The target is a small UPF0033 domain-containing protein from Actinomycetes. Its binding site consists mainly of one helix, with part of a second helix and nearby loop and strand residues. The binder is an antibody Fv, numbered sequentially along each chain. Every structure and outcome here is a model prediction rather than an experimental result.

Target sequence: MSHVVDARGKRCPLPVIMLAKLAANQPPGTRIEVLADDPAAAVDIPAWCRMRGHTFVAAAGDAYTVELKG

Starting design: VH: QVQLVQSGAEVKKPGASVKVSCKASGYTFTDALMNWVRQAPGQGLEWMGWIDPYYRYPNYAQKVQGRVTMTADTSTSTAYMDLRSLRSDDTAVYYCARELYYTPPDYDDVWGQGTTVTVSS VL: DIVMTQTPLSLSVTPGQPASISCKSSQSLRLSEGNTLLYWYLQKPGQPPQLLIYKASNRASGVPDRFSGSGSGTDFTLKISRVEAEDVGIYYCMQDVGLTRTFGQGTKVEIK

The two are predicted to dock like this:
């Protein structure tokens, strides 16, 4: 089961903040897809995953997939 | 035990500014958003915005956009809400409220005790 | 802005009787299965608000089981199966979708 955060049109740091707000209420192992067109997201989302212990799964175009630790 | 302790009551004149503090303890300050909510006498709750203490990035309700500044001091674990150009309808109790931002062990919501701001001529 | 509308705005209830409060949102609060970002708060006289229900139907820690939340999408209900004197106060629904929060107008519950 996946969740989607649509942060297109948002600039740094909003895509990561939106991702973090959704993630805070999810069980371990949840996959979240973030849609972001700010180039900073390519750096910020993997960095957020490392900082919080989550897994950065993939990036494809504007879509970034993360998996919450568990 | 998570606590949010706010600064004391303020009496202000129209046109002045007020800065309310909210000191956090019992959790990692940068792991949660800090919301500000006010309540005019006899009225409901009105969300004013939040500050992300990690990114030092605020987000304001449209109604107060332009008159409010929300900041966070991570060295003292204290959030601040500064409301300028006060009007009599800004008279309210102002609350800070933690919003869990990162995956928490428990789902728990914490509010400060409230700060009464009275704006009168 | 997502508008939250509560009904009724006031309730006067005989102790031990049920109470029901409705909350409607101007757009869906459901992000995914199990993630409907609708919250219920109780503000007792002279106190800050306290969380009762999170994600539409989950009781917060320490909340008695006479409180229950239900609903999905845009229509939500808070029920108190047997109102007690300590339940007096103002009940608020709140949405937390995206970057903002919006409260309903509040429902004052009194004992008659």
């Amino acid at each position: 089961m996946s969740h989607v955060v649509d942060a297109r049109g948002k600039r740094c740091p909003l895509p990561v903040i939106m991702l973090a707000k959704l993630a805070a209420n999810q069980p371990p192992g949840t996959r979240i897809e973030v849609l972001a067109d700010d180039p900073a997201a390519a750096v910020d989302i993997p960095a957020w995953c490392r900082m919080r212990g989550h897994t950065f799964v993939a990036a494809a175009g504007d879509a970034y997939t993360v998996e919450l630790k568990g | 035990q998570v606590q949010l302790v706010q600064s004391g009551a303020e009496v202000k004149k129209p046109g002045a500014s007020v800065k309310v503090s909210c000191k956090a303890s019992g959790y990692t300050f940068t792991d949660a958003l800090m919301n500000w909510v006010r309540q005019a006498p006899g009225q409901g709750l009105e969300w004013m915005g939040w500050i992300d203490p990690y990114y030092r990035y605020p987000n304001y309700a449209q109604k107060v956009q332009g008159r409010v500044t929300m900041t966070a001091d991570t060295s003292t674990s204290t959030a601040y809400m500064d409301l300028r150009s006060l009007r009599s309808d800004d008279t309210a109790v102002y609350y800070c409220a933690r919003e869990l931002y990162y995956t928490p062990p428990d789902y728990d919501d914490v509010w400060g005790q409230g700060t009464t701001v009275t704006v009168s001529s | 802005d997502i508008v939250m509308t509560q009904t009724p705005l006031s309730l006067s209830v005989t102790p031990g009787q049920p109470a029901s409060i409705s909350c409607k949102s101007s757009q869906s609060l459901r992000l995914s299965e199990g993630n409907t970002l609708l919250y219920w708060y109780l503000q007792k006289p002279g106190q800050p608000p306290q969380l009762l229900i999170y994600k539409a139907s989950n009781r917060a820690s320490g909340v008695p089981d006479r409180f229950s939340g239900s609903g999905s999408g845009t229509d939500f209900t808070l029920k108190i199966s047997r109102v007690e004197a300590e339940d007096v106060g103002i009940y608020y629904c709140m949405q937390d979708v995206g970057l903002t929060r919006t409260f309903g107008q509040g429902t004052k519950v009194e004992i008659k």

At the start, VH Trp50, Asp52, Tyr55 and Tyr57 gather around target Ile17, while VL Leu99 lies against target Leu14 and Met18. Target Lys21 forms salt bridges with VH Glu99 and VL Asp96, and target Arg52 pairs with VH Asp31. Each design is made from and compared with the working design, meaning the best so far.

## Design 1: VH 101

What is the binding consequence of VH Y101F?

Prediction: Essentially unaltered binding.

In CDR-H3, Phe101 rests against target Ala20 and Lys21 just as Tyr101 does. The two side chains differ only by a hydroxyl, which therefore seems to contribute little. The starting sequence remains the working design.

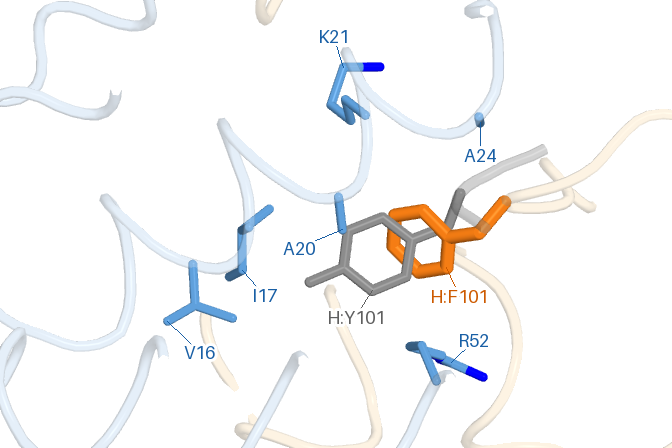
VH Y101F near target Ala20 and Lys21, with the old side chain in gray, the new one in orange and target residues in blue. Each close-up shows one of several predicted models, with close polar atoms joined by dashes; the discussion ignores those that don't recur across predictions.

## Design 2: VH 101

Could VH Y101L boost binding to the target?

Prediction: Yes, it likely boosts binding greatly.

Leu101 meets the same target residues as tyrosine, Ala20 and Lys21, so the contacts alone do not explain the gain. A smaller, branched side chain may fit better than a flat ring against the alanine methyl and the hydrocarbon stem of lysine. Y101L is carried forward.

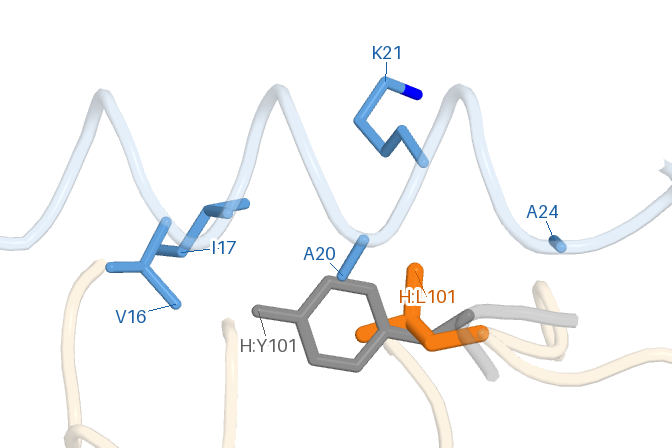
VH Y101L beside target Ile17, Ala20, Lys21 and Ala24.

## Design 3: VH 52 and 99

What would you expect if VH D52Y and VH E99W were applied together?

Prediction: Expect much weaker binding.

In the working design, Asp52 in CDR-H2 touches target Ile17, and Glu99 in CDR-H3 pairs with target Lys21. The variant cannot be placed reliably on the target, so its contacts are unknown. Losing a salt bridge and crowding the interface with large rings are both plausible causes. Neither change is kept.

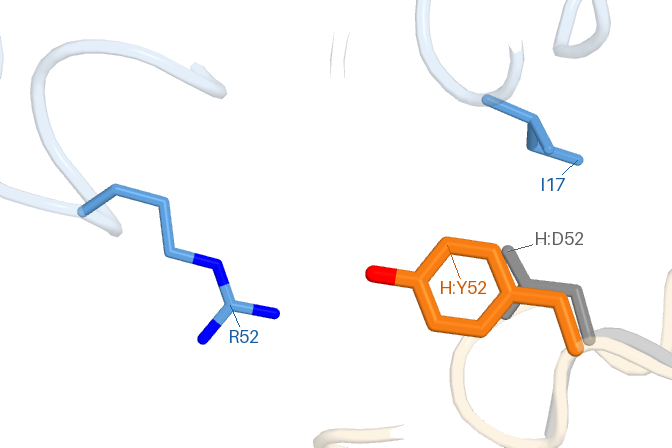
VH D52Y near target Ile17 and Arg52, with the variant laid onto the earlier design's pose.

## Design 4: VH 102

How would you summarise the effect of VH Y102I on binding?

Prediction: Enhanced binding.

Tyr102 in CDR-H3 has no lasting contact with the target, whereas Ile102 settles against target Arg52. Arginine carries its charge at the end of a hydrocarbon chain, which may offer a compact nonpolar side chain a surface to lean on. Y102I joins the working design.

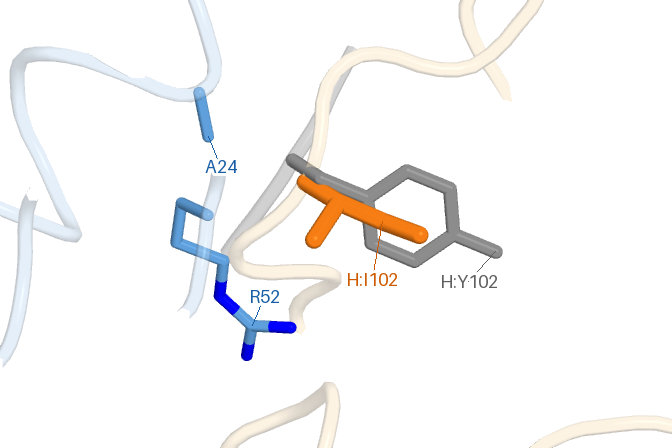
VH Y102I with target Ala24 and Arg52.

## Design 5: VH 57 and VL 35

Could VH Y57A with VL N35D strengthen binding?

Prediction: No, the pair likely reduces binding.

In CDR-H2, Tyr57 covers target Pro13, Leu14 and Ile17, but alanine reaches only Pro13. In CDR-L1, Asn35 hydrogen-bonds to target Gln26, while aspartate merely grazes Asn25 and Gln26. Either loss could be responsible, and new contacts from VL Leu31 to target Leu22 and VL Glu33 to target His3 do not compensate. Both changes are dropped.

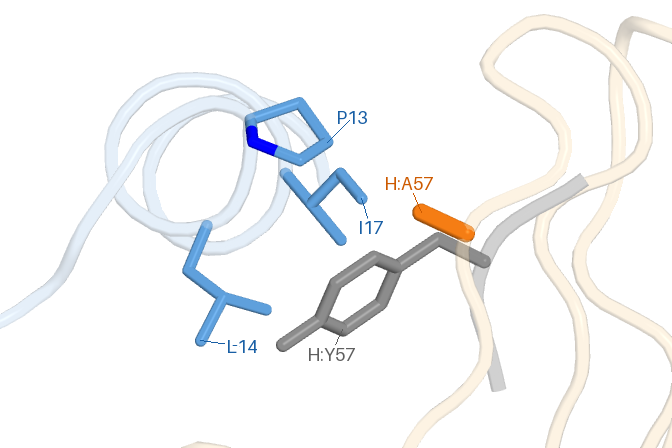
VH Y57A beside target Pro13, Leu14 and Ile17.

## Design 6: VH 102 and VL 99

What would you expect from VH I102W combined with VL L99D?

Prediction: Expect far weaker binding.

VH Trp102 gives up isoleucine's contact with target Arg52 and only brushes Ala24. In CDR-L3, Asp99 replaces leucine's packing against target Leu14 and Met18 with faint contact to those residues and Lys10. A charge beside that nonpolar patch is probably costly, as may be the bulky ring. Although VH Trp50 gains contact with target Leu14, the working design stands.

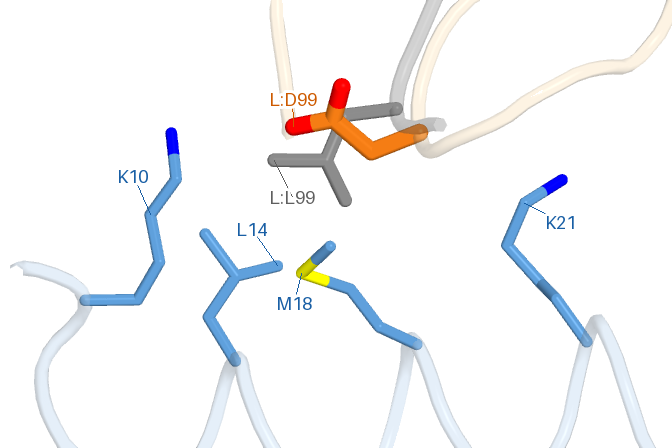
VL L99D among target Lys10, Leu14, Met18 and Lys21.

## Design 7: VH 50 and 103

What do VH W50L and VH T103M together mean for binding?

Prediction: Greatly reduced binding.

Before the changes, Trp50 in CDR-H2 lies against target Ile17, and Thr103 in CDR-H3 skims target Ala23, Ala24 and Gln26. Afterwards, no dependable arrangement of the complex emerges. Leucine may be unable to replace tryptophan's broad surface, but an effect of methionine cannot be excluded. Neither is retained.

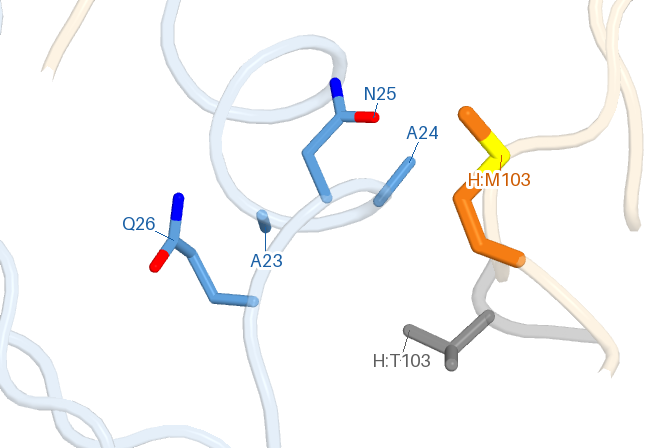
VH T103M near target Ala23, Ala24, Asn25 and Gln26.

## Design 8: VH 31 and 55

Could VH D31S plus VH Y55V raise affinity for the target?

Prediction: No, they likely reduce it sharply.

Serine in CDR-H1 loses the salt bridge from Asp31 to target Arg52 and finds no stable replacement. In CDR-H2, Tyr55 spans target Pro13, Val16 and Ile17, while the shorter valine retains only Pro13. Both losses may matter, and an added contact between VL Glu33 and target Met1 does not offset them. The pair is discarded.

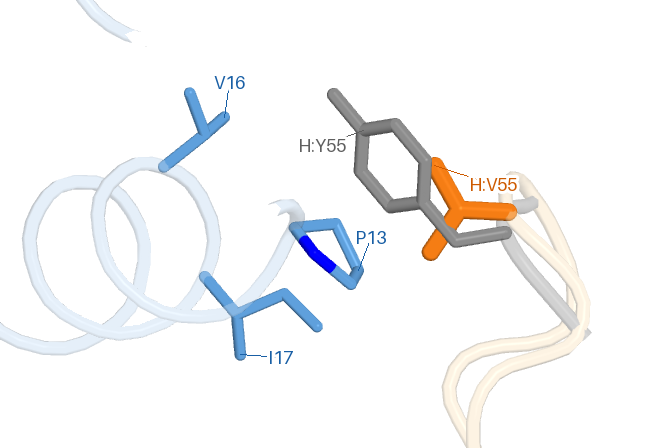
VH Y55V beside target Pro13, Val16 and Ile17.

## Design 9: VH 52 and 57

What would you expect if the binder carried VH D52E and VH Y57F?

Prediction: Expect roughly unchanged binding.

Both CDR-H2 changes preserve their contacts: Glu52 with target Ile17, and Phe57 with target Pro13, Leu14 and Ile17. This suggests that a slightly longer acid fits at VH 52, and that the ring at VH 57 serves without its hydroxyl. The working design stays as it is.

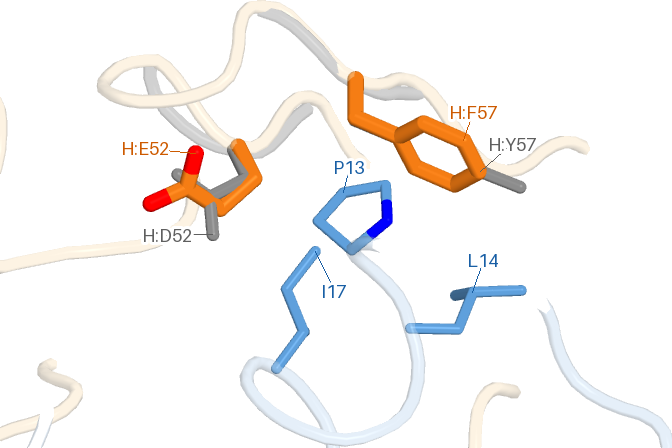
VH Y57F and D52E with target Pro13, Leu14 and Ile17.

## Design 10: VH 102

What is the consequence of VH I102V for binding?

Prediction: Little or no change in binding.

Valine keeps isoleucine's contact with target Arg52, and VH Tyr107 gains one with target Asn25. Valine and isoleucine both branch close to the backbone, and that compact shape may matter more than the extra carbon. Ile102 stays.

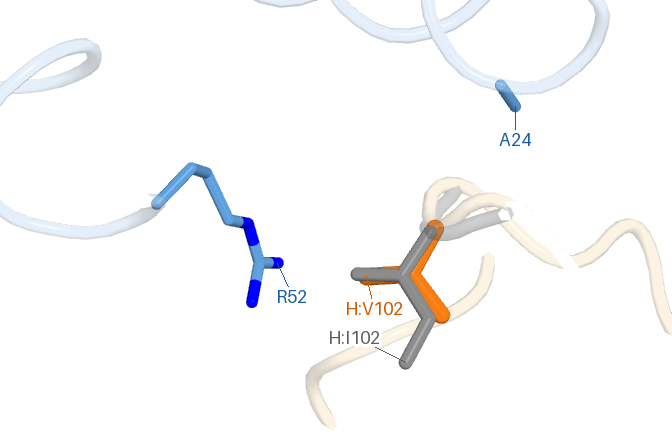
VH I102V near target Ala24 and Arg52.

## Design 11: VL 35 and 39

Could VL N35K and VL Y39T together boost binding?

Prediction: No, binding likely stays level.

These CDR-L1 changes remove the hydrogen bond from Asn35 to target Gln26 and the slight touch of Tyr39 on target Asn25. Neither new side chain engages the target consistently. The hydrogen bond seems dispensable, perhaps because water can satisfy the same polar groups. The changes are not adopted.

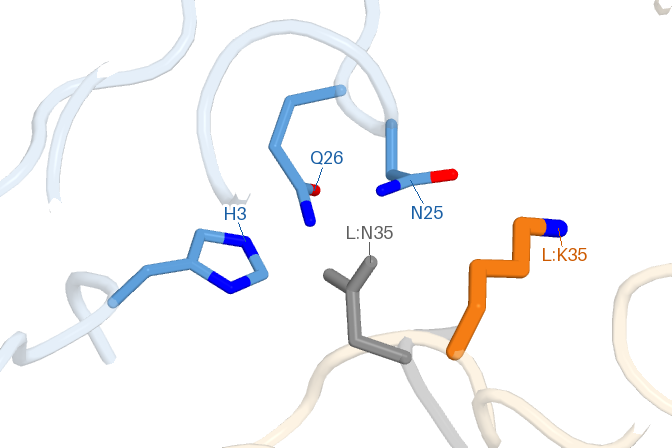
VL N35K with target His3, Asn25 and Gln26.

## Design 12: VH 31 and VL 55

What should you expect from VH D31Y alongside VL K55N?

Prediction: Expect weaker binding, probably.

VH Tyr31 makes only glancing contact with target Arg52, where aspartate forms a salt bridge. In CDR-L2, Lys55 lies against target Asn25 and hydrogen-bonds to its backbone, and the shorter asparagine does neither. The two losses cannot be weighed separately here. VL Leu31 and Glu33 pick up target Leu22 and Met1, respectively, but the pair is set aside.

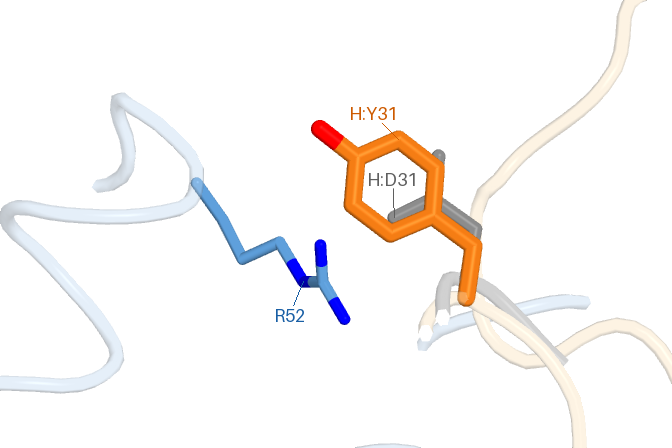
VH D31Y beside target Arg52.

## Design 13: VH 31

How does VH D31G affect binding?

Prediction: Reduced binding.

Glycine has no side chain to pair with target Arg52 and scarcely contacts it. This single change isolates VH 31 and suggests that its salt bridge is useful, though glycine may also loosen CDR-H1. That reading fits the declines in the designs carrying serine or tyrosine here. Asp31 is retained.

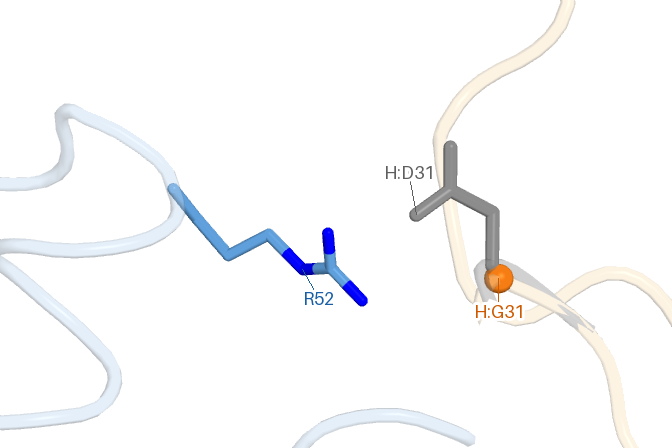
VH D31G next to target Arg52.

## Design 14: VH 103 and VL 32

Could VH T103V with VL S32L tighten binding?

Prediction: No, binding likely stays about the same.

Where threonine only skims the surface, VH Val103 rests against target Ala23, His54 and Leu68 and makes a backbone hydrogen bond to Lys69. VL Leu32 still touches target His3 but loses serine's hydrogen bond to it, while VL Tyr39 gains one to target Asn25. Gains and losses may cancel, or each may be worth little. Neither change is kept.

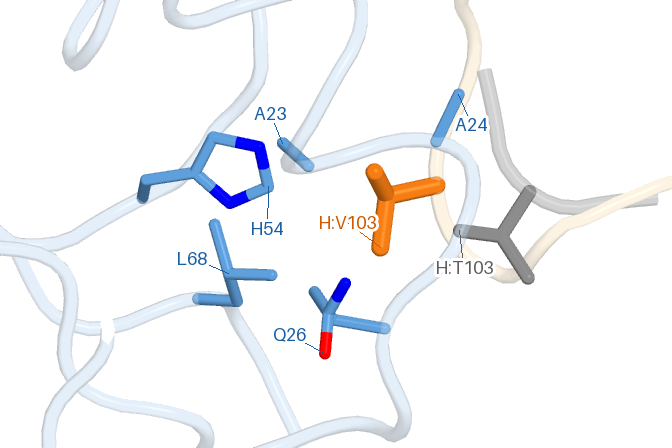
VH T103V among target Ala23, Ala24, Gln26, His54 and Leu68.

## Design 15: VH 101 and 102

What would you expect if VH L101Y and VH I102F were applied?

Prediction: Expect much weaker binding.

Leu101's packing against target Ala20 and Lys21 disappears, as does Ile102's against target Arg52. Both new rings just brush target Ala24, and Phe102 also grazes Asn25, while VH Leu33 gains contact with target Ile17. Returning aromatics to both positions appears to undo the fit gained in designs 2 and 4. Leucine and isoleucine remain.

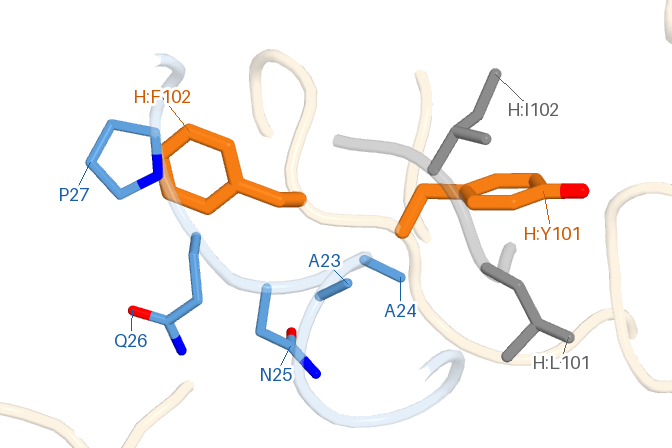
VH L101Y and I102F near target Ala24, Asn25 and Gln26, with the old binder laid onto the new pose.

## Design 16: VH 102 and VL 35

How would you summarise binding with VH I102F and VL N35V?

Prediction: Reduced binding.

VH Phe102 trades the contact with target Arg52 for a marginal one with Ala24. VL Val35 loses the hydrogen bond to target Gln26 and hardly reaches it or Asn25. Since design 11 tolerates losing that bond, the ring is the likelier cause, though it is not tested alone. The working design is unchanged.

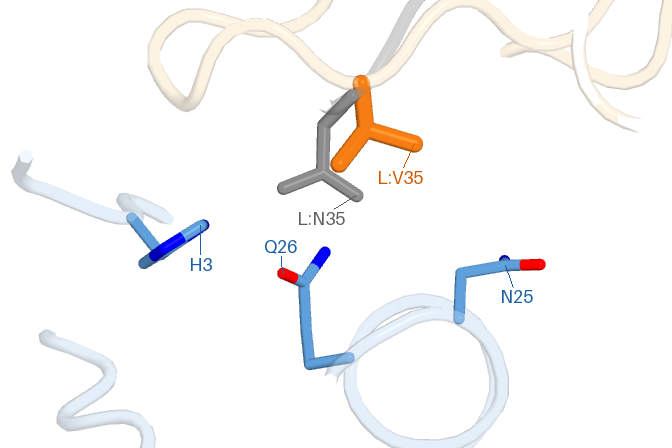
VL N35V near target His3, Asn25 and Gln26.

## Design 17: VH 103 and VL 35

Could VH T103P with VL N35I boost binding?

Prediction: Yes, the pair likely boosts binding.

VH Pro103 sits against target Ala24, which threonine only skims. VL Ile35 exchanges the hydrogen bond to target Gln26 for packing against Asn25 and Gln26. Nearby, VL Ser32 now hydrogen-bonds to target Gln26, and VL Leu31 meets target Leu22 and Asn25. Proline may stiffen CDR-H3 and isoleucine may seat CDR-L1 more snugly, but their contributions cannot be separated. Both are carried forward.

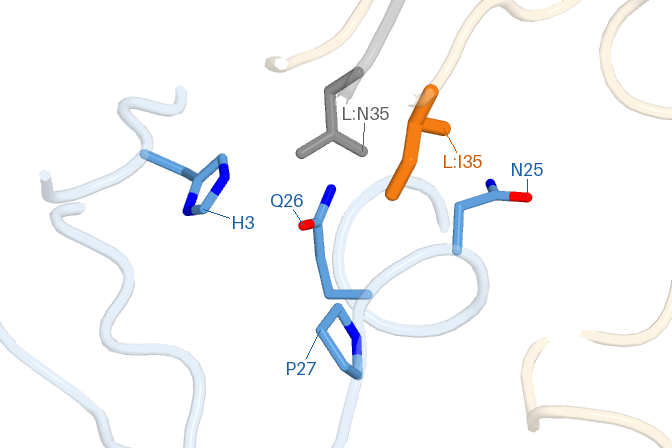
VL N35I with target His3, Asn25, Gln26 and Pro27.

## What this target wants

The best design overall combines VH Y101L, Y102I and T103P with VL N35I. It is predicted to bind far better than the start, and its interface is modelled with confidence.

Final design: VH: QVQLVQSGAEVKKPGASVKVSCKASGYTFTDALMNWVRQAPGQGLEWMGWIDPYYRYPNYAQKVQGRVTMTADTSTSTAYMDLRSLRSDDTAVYYCARELLIPPPDYDDVWGQGTTVTVSS VL: DIVMTQTPLSLSVTPGQPASISCKSSQSLRLSEGITLLYWYLQKPGQPPQLLIYKASNRASGVPDRFSGSGSGTDFTLKISRVEAEDVGIYYCMQDVGLTRTFGQGTKVEIK

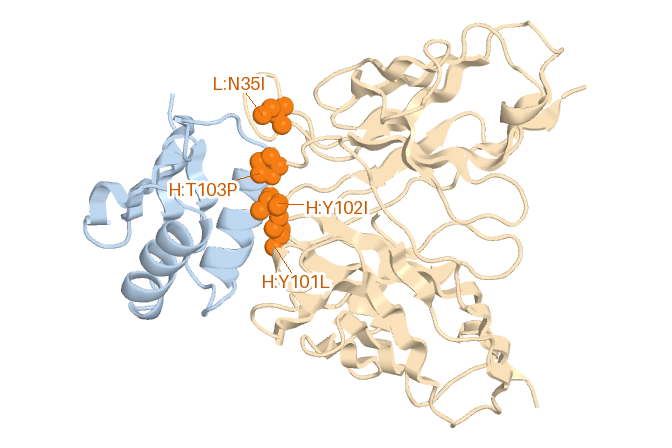
The whole final complex, with the target in pale blue, the binder in pale orange and the side chains that differ from the start as orange spheres.

The predictions favor compact nonpolar side chains in CDR-H3: leucine at VH 101 against target Ala20 and Lys21, and isoleucine or valine at VH 102 against target Arg52. These preferences rest on single changes. VH Pro103 and VL Ile35, facing target Ala24 to Gln26, are favored as a pair.

Around target Pro13 to Met18, the predictions favor keeping broad rings at VH 50, 55 and 57 and leucine at VL 99, although that evidence comes from paired changes. They also favor acids opposite the site's positive charges, most clearly VH Asp31 at target Arg52. VH Glu99 and VL Asp96 pair with target Lys21 in the final model, but neither is tested alone.

The models thus suggest avoiding aromatic rings at VH 101 and 102, smaller replacements for the CDR-H2 rings around target Ile17, a charge against target Leu14 and Met18, and the loss of the salt bridges.